# Editing a nanobody against a Bacteroidota rhodanese domain

The target is a rhodanese domain-containing protein from Bacteroidota.

Target sequence: MNHNPSHHSNSPDITAAELHERLKAGEKLSIIDVREPIEFHTHNVGGENIPLGKLTQEPDELPFDEGEEIILICQAGLRSRTAQQILQQNGYTHTRNLKGGLLALRRLGG

Starting nanobody, numbered sequentially along the chain: QVQLVESGGGLVQAGGSLRLSCAASGSIANVKGIGWYRQAPGKQRELVAAIFRSGWIHYADSVKGRFTLSRDNAKNTVYLQMNSLKPEDTAVYYCNVEDYGDYWGQGTQVTVSS

Here is the predicted structure of the unmutated complex.
């Protein structure tokens, strides 16, 4: 098994492989899914559903600490990368974007 | 089937301008988001600018004030006006439509010489 240890780093990206393993292990994760509610209710991996439009209006009213690892998710990564840049501008220092979005995660069975 | 075709790249001196186009084969009027990314040699693709269904536009800090994103829904085309270009803007520029998933156009090369 070609193993890189999982770590809670300041890396701006989280791979689908890392996220998949952490979810499978039952880890409690701070996840923001920035998709629209209908997308979230059709399929999700948990976390808070905070559509991107709400984040652009109220970026400092999140239920997370500014130093907390926050994983940002959307379908393919455009909306969640945008959300990441917004949160970084508002003092959230440990944001991580799911690389390739939920599409990448689903390829791993997640 | 959807297609995205980037164009408008080229060689330009530092301080110059280019206008990139992304032509979609299908309607872009009601898509969730359209983004411009760029990828320099040996680097990962990075978000440059995005426009969303509401009309709101996001720019990366590195390009804010220099780049302007716009769209023409009748032509199914998104534009990136790039002014005050710098050598660090040298990259292949790609557009992406969120609703199309992991689908990318061929890209257009922008080379900014000093």

All structures and outcomes below were computed, and none was measured in a binding experiment.

## Design 1: F52V, Y59R

F52V with Y59R was strongly disfavored by the calculation relative to the starting nanobody. Phe52, in the binder's CDR2, had rested against the target's helical residues Leu52, Leu78, Arg79 and Thr82, while binder Tyr59 had no stable contact. The variant could not be placed reliably. Valine was probably too short to span the ring's patch, although Arg59 may have contributed.

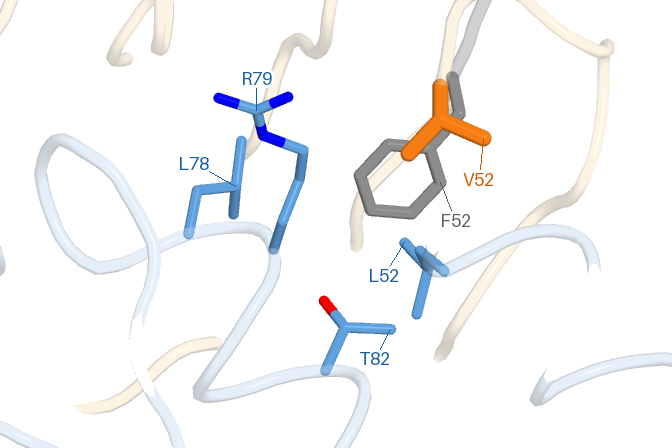
F52V on the earlier pose near target Leu52, Leu78, Arg79 and Thr82, with the old side chain gray, the new one orange and the target blue. These views use one predicted model apiece and draw its polar contacts as dashes; only those that persist from model to model count as bonds in the text.

## Design 2: N96G, D102G

With N96G and D102G, the modelled interface deteriorated sharply. In CDR3, Asn96 had only grazed target Leu78, and Asp102 had brushed target Ala76 and Leu103. Such light contacts hardly explained why the binding mode became uncertain. The added glycines may have made the loop too flexible.

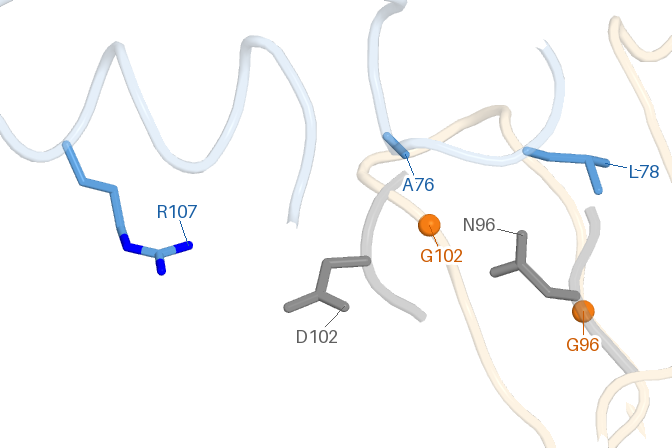
N96G and D102G on the earlier pose, near target Ala76, Leu78 and Arg107.

## Design 3: I34V, F52R

I34V and F52R together were predicted to weaken binding greatly. Ile34 in CDR1 had been marginal to target Leu78, whereas Phe52 had covered both target leucines, Leu52 and Leu78. No dependable complex emerged. Arginine was the likelier culprit, bringing positive charge to a greasy patch beside target Arg79.

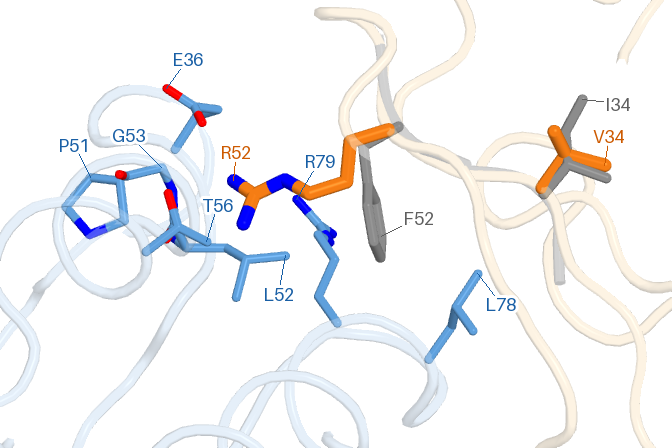
I34V and F52R on the earlier pose, near target Leu52, Leu78 and Arg79.

## Design 4: F52L

F52L alone was heavily disfavored by the calculation. Leucine kept the position hydrophobic, yet the model no longer settled on a binding mode. This isolated edit suggested that the target's Leu52, Leu78, Arg79 and Thr82 needed the broad, flat face of phenylalanine as well as its nonpolar character.

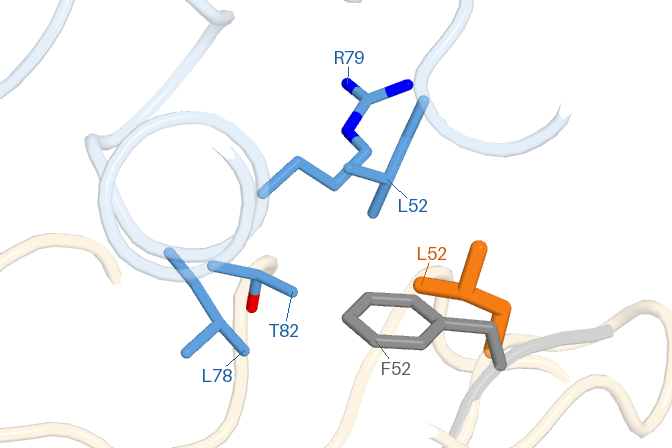
F52L with target Leu52, Leu78, Arg79 and Thr82.

## Design 5: F52Y, E98G

Combining F52Y with E98G made the modelled interface deteriorate severely. Glu98 in CDR3 had lain against target Leu78 and Arg79, hydrogen bonding to the backbone of the former and forming a salt bridge with the latter. Glycine removed that carboxylate, while tyrosine added a hydroxyl to the ring at 52. Either could have left the binder without a convincing placement.

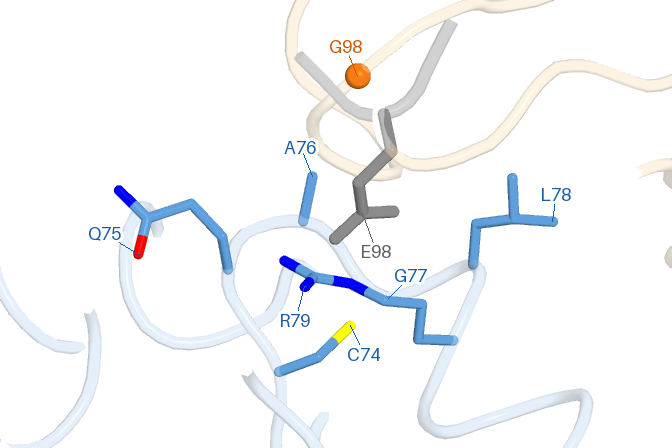
E98G on the earlier pose, beside the target stretch from Cys74 to Arg79.

## Design 6: G35L, N96D

G35L plus N96D was predicted to weaken binding substantially. Gly35 in CDR1 and Asn96 in CDR3 had both sat at the fringe of target Leu78, and the variant's position was unresolved. Leucine may have crowded the space that this target side chain occupied, or aspartate may have put a charge too near it.

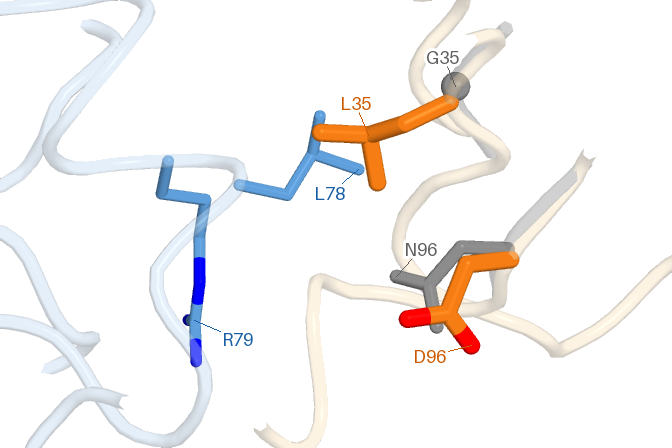
G35L and N96D on the earlier pose, near target Leu78 and Arg79.

## Design 7: S54D, G101I

S54D with G101I was favored by the calculation and became the best design so far. In CDR3, Gly101 had only skimmed target Ala76 and Leu103, but isoleucine made a firm hydrophobic contact with Leu103. Binder Glu98 and Asp102 also settled against target Ala76, and the backbone of binder Tyr100 gained a hydrogen bond to target Gln75.

Position 54 in CDR2 had no lasting contact as serine or aspartate. The contacts therefore pointed to a better seated CDR3, though neither edit was tested alone.

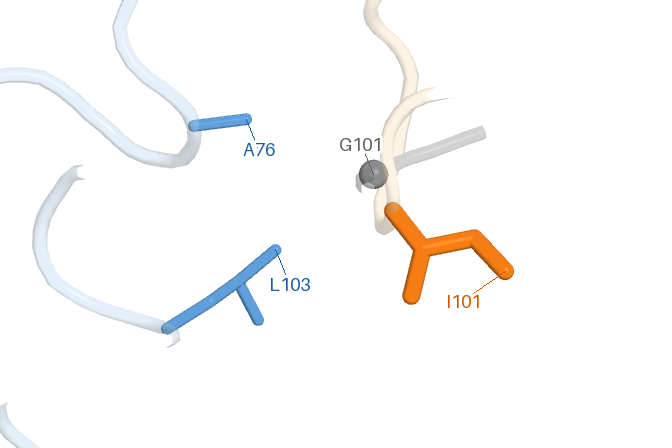
G101I with target Ala76 and Leu103.

## Design 8: K32E, G35A

The modelled interface deteriorated markedly under K32E and G35A. Lys32 in CDR1 had leaned on target Arg79, and Gly35 had lightly met target Leu78. Glutamate might have paired with the arginine, but no trustworthy arrangement appeared. Repulsion from nearby target Glu36 and Glu39 was one possible cause, and crowding by the alanine methyl was another.

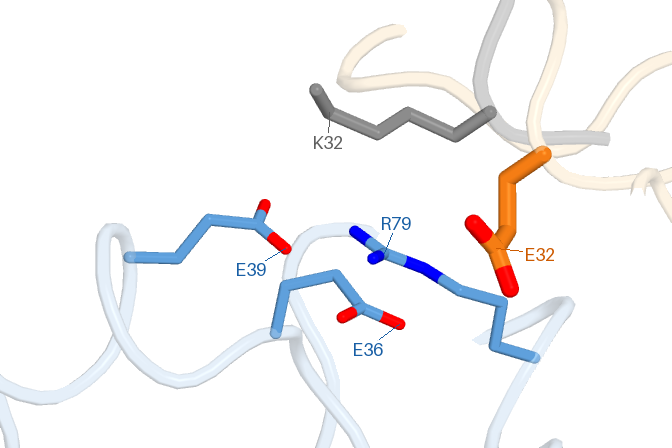
K32E with target Glu36, Glu39 and Arg79.

## Design 9: W56L

W56L was predicted to strengthen binding, and it was carried into the best design so far. Trp56 in CDR2 had contacted target Thr56, Thr82 and Ile86. Leucine kept Thr56, gave up Thr82 and Ile86, and reached target Leu52. The smaller aliphatic side chain apparently fitted better here, joining binder Phe52 around the same target leucine.

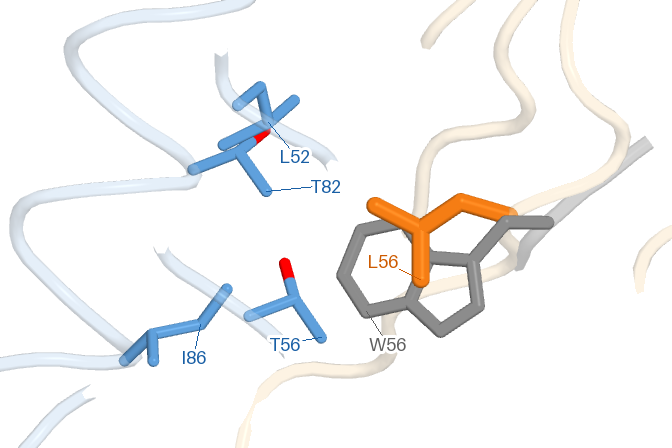
W56L with target Leu52, Thr56, Thr82 and Ile86.

## Design 10: H58K, Y100V

The calculation strongly disfavored H58K with Y100V. His58 in CDR2 had rested on target Thr82 and hydrogen bonded to Gln85, while Tyr100 had bonded to target Gln75 through its backbone. The variant had no reliable placement. Flexible, charged lysine may have replaced the compact ring poorly, or branched valine may have altered the CDR3 backbone.

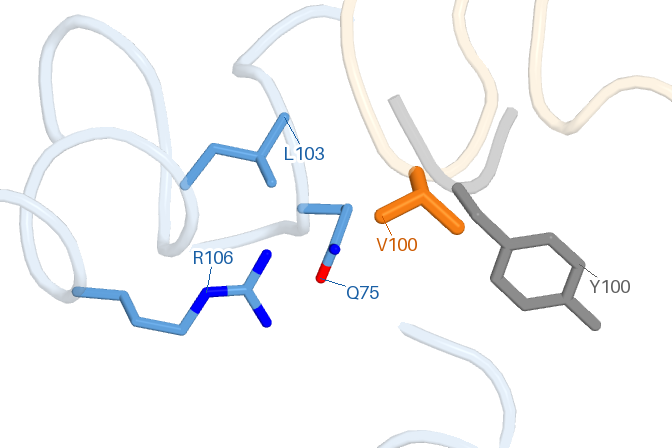
Y100V on the earlier pose, near target Gln75, Leu103 and Arg106.

## Design 11: L56R

L56R was predicted to weaken binding by a wide margin. The binder's leucine had fitted against target Leu52 and Thr56, and with arginine the binding mode became indeterminate. Since both tryptophan and leucine had been accommodated, the site appeared to accept different nonpolar shapes more readily than a long, charged side chain.

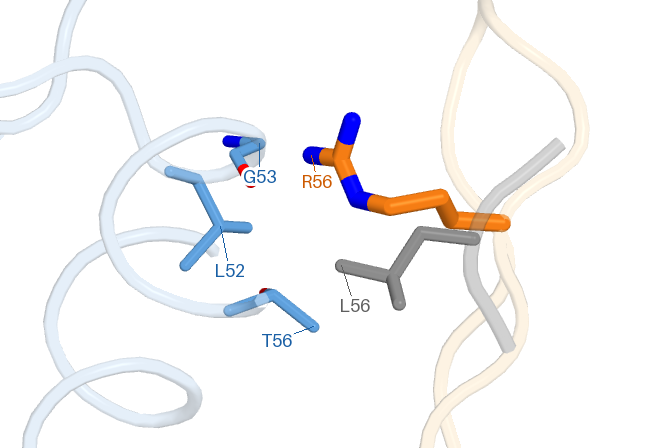
L56R with target Leu52, Gly53 and Thr56.

## Design 12: K32D, F52Y

Under K32D and F52Y, the modelled interface deteriorated drastically. Binder Lys32 had contacted target Arg79, and Phe52 its patch around target Leu52 and Leu78; the variant could not be located with confidence. Aspartate again brought acid near target Glu39, and the tyrosine hydroxyl may have lacked room or a partner. Their effects could not be separated.

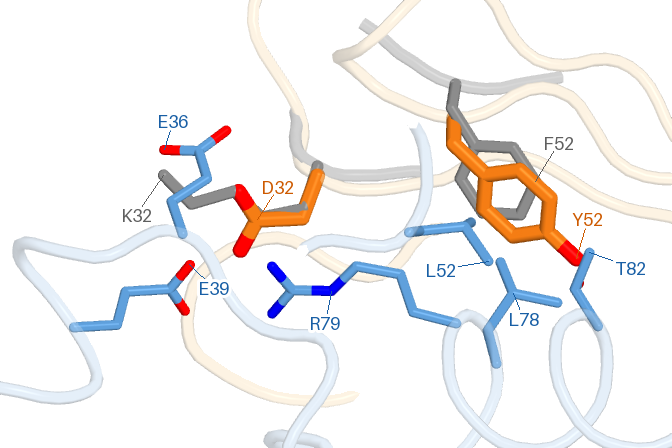
K32D and F52Y on the earlier pose, near target Glu39, Leu52, Leu78 and Arg79.

## Design 13: G35S, A50S

G35S and A50S were sharply disfavored by the calculation. Gly35 and CDR2's Ala50 had both bordered target Leu78, with Ala50 also grazing Thr82. The serines left the complex poorly defined, perhaps because their hydroxyls faced a nonpolar side chain. Leucine, alanine and serine at 35 all fitted a shortage of room, but each had come with another edit.

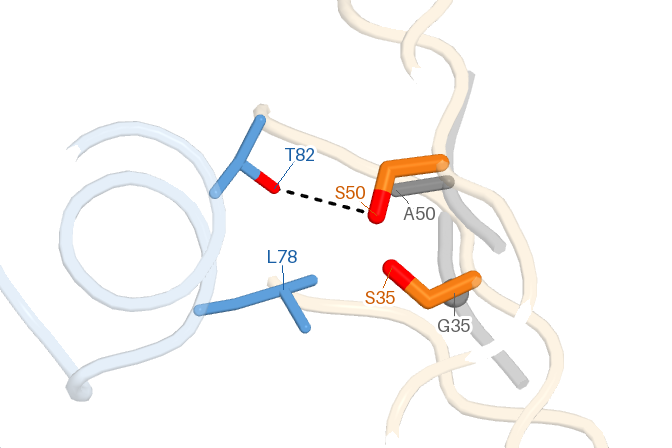
G35S and A50S with target Leu78 and Thr82.

## Design 14: G33L, H58W

A large weakening of binding was predicted for G33L with H58W. Gly33 in CDR1 had been in faint contact with target Leu78, and His58 had engaged target Thr82 and Gln85. No credible pose was found. Both edits added bulk, which may have held the surfaces apart, and tryptophan may also have disrupted the hydrogen bond to Gln85.

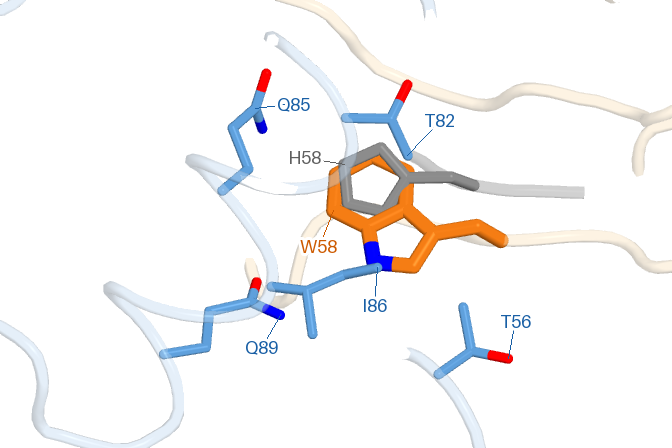
H58W with target Thr56, Thr82, Gln85, Ile86 and Gln89.

## Design 15: F52L, L56S

F52L with L56S caused a steep deterioration of the modelled interface. Binder Phe52 and Leu56 had jointly covered target Leu52, and shrinking both left the binder's position in doubt. F52L had already been damaging alone, so this design said little about serine beyond its failure to compensate.

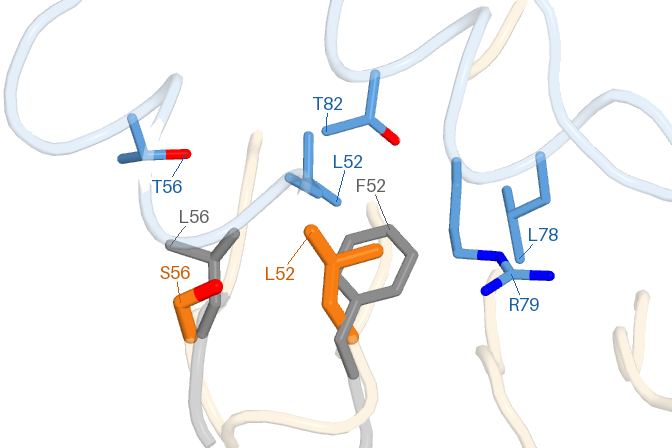
F52L and L56S on the earlier pose, near target Leu52, Thr56, Leu78, Arg79 and Thr82.

## Design 16: N96M, D102W

N96M and D102W were strongly disfavored by the calculation. Methionine turned Asn96's glancing contact with target Leu78 into a full one, tryptophan kept Asp102's contact with target Ala76, and binder Glu98 gained a hydrogen bond to the Ala76 backbone. These contacts did not explain the outcome, and showed that added contacts need not improve a design.

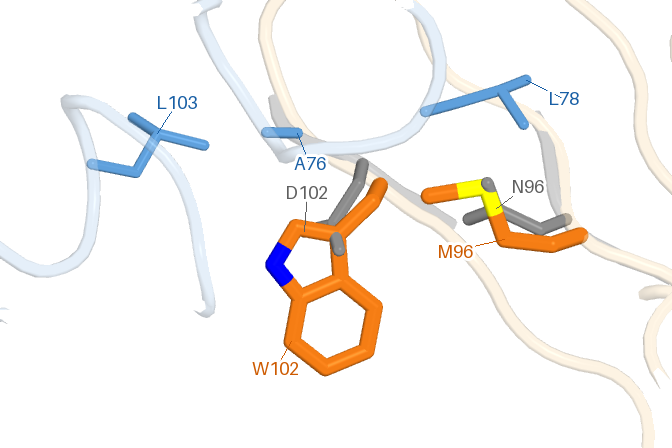
N96M and D102W with target Ala76, Leu78 and Leu103.

## Design 17: I34V, Y100D

The modelled interface improved with I34V and Y100D, and both entered the best design so far. Val34 remained peripheral to target Leu78, and Asp100 kept the backbone hydrogen bond to target Gln75, so that bond did not require a ring. Binder Lys32 regained a contact with target Glu39 seen in the starting design, and Glu98 added a hydrogen bond to the backbone of target Gln75.

The benefit seemed indirect, perhaps a small adjustment of the loops, and could not be assigned to either edit. Valine's acceptance here strengthened the case against F52R in design 3.

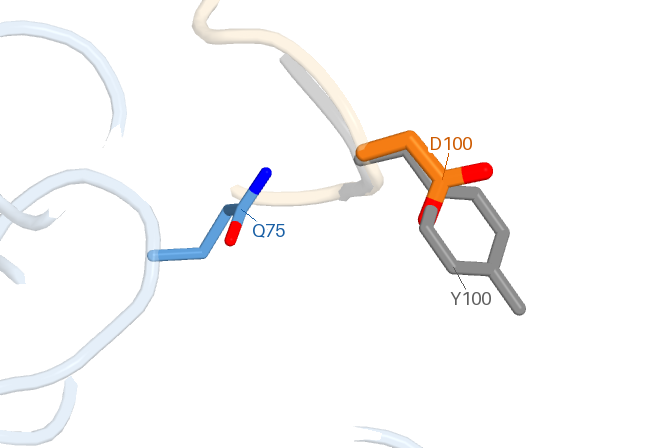
Y100D with target Gln75.

## Design 18: K32Y, I101G

K32Y with I101G was predicted to strengthen binding, giving a new best design so far. Tyr32 contacted target Glu39 and Arg79, as lysine had. An uncharged ring can lie along an arginine without repelling either neighbor, which might have helped, although the edit was not isolated.

By then Ile101 was only brushing target Leu103, and the restored glycine lightly met Ala76 and Leu103. The isoleucine from design 7 thus appeared dispensable in this background.

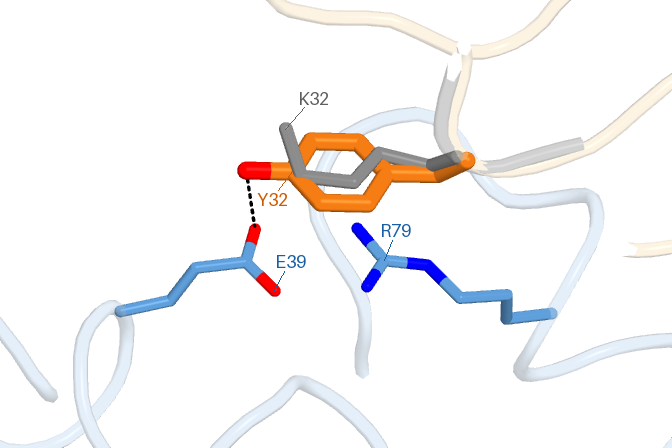
K32Y with target Glu39 and Arg79.

## Design 19: G33M, D102N

G33M and D102N were heavily disfavored by the calculation, and the binder shifted on the target. Position 33 went from grazing target Leu78 to pressing on Thr82, while position 102 moved from target Ala76 to Leu78. Binder Tyr37 and the backbone of Arg45 gained hydrogen bonds to target Thr82 and Gln85, respectively, and Phe52 reached target Gly53.

In exchange, binder Tyr32, Tyr37 and Leu47 lost their respective contacts with target Glu39, Leu78 and Arg81. Methionine may have displaced the binder by filling the gap at glycine, though the lost charge at 102 could also have mattered.

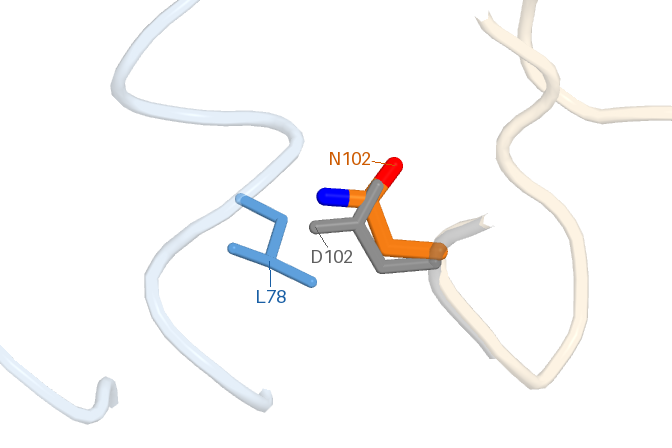
D102N near target Leu78, with the old binder laid onto the new pose.

## The final design and what the target wants

Design 18 was the best overall, with a confidently modelled interface and a large predicted gain over the start. It carried K32Y, I34V, S54D, W56L and Y100D, with position 101 back at glycine.

Final sequence: QVQLVESGGGLVQAGGSLRLSCAASGSIANVYGVGWYRQAPGKQRELVAAIFRDGLIHYADSVKGRFTLSRDNAKNTVYLQMNSLKPEDTAVYYCNVEDDGDYWGQGTQVTVSS

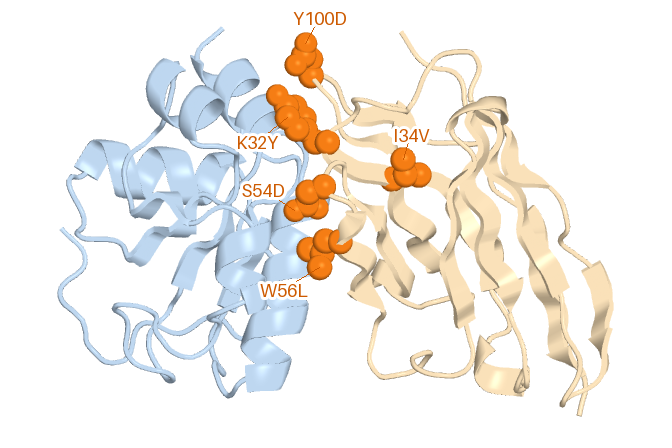
The whole final complex, with the target pale blue, the binder pale orange and side chains that differ from the start as orange spheres.

The predictions favored a nonpolar center around target Leu52 and Leu78. On the binder, this meant phenylalanine at 52, where even leucine was disfavored, leucine at 56 in preference to tryptophan or arginine, and framework Tyr37 against target Leu78.

Around that center, the favored design held Glu98 in a salt bridge with target Arg79 and in hydrogen bonds to the backbone of target Gln75, Ala76, Leu78 and Arg79. Tyr32 lay against target Glu39 and Arg79, the Asp100 backbone bonded to Gln75, and Asp102 met Ala76. Along the target helix, binder His58 engaged Thr82 and Gln85, Leu47 covered Arg81, Thr82 and Gln85, and Asp61 bonded to Gln89. The framework contacts were never tested by editing.

The calculations argued most directly against replacing binder Phe52 or putting arginine at 56. With less certainty, because the edits came in pairs, they also disfavored acids at 32, anything larger than glycine at 33 or 35, serine at 50, and changes to His58, Asn96, Glu98 or Asp102.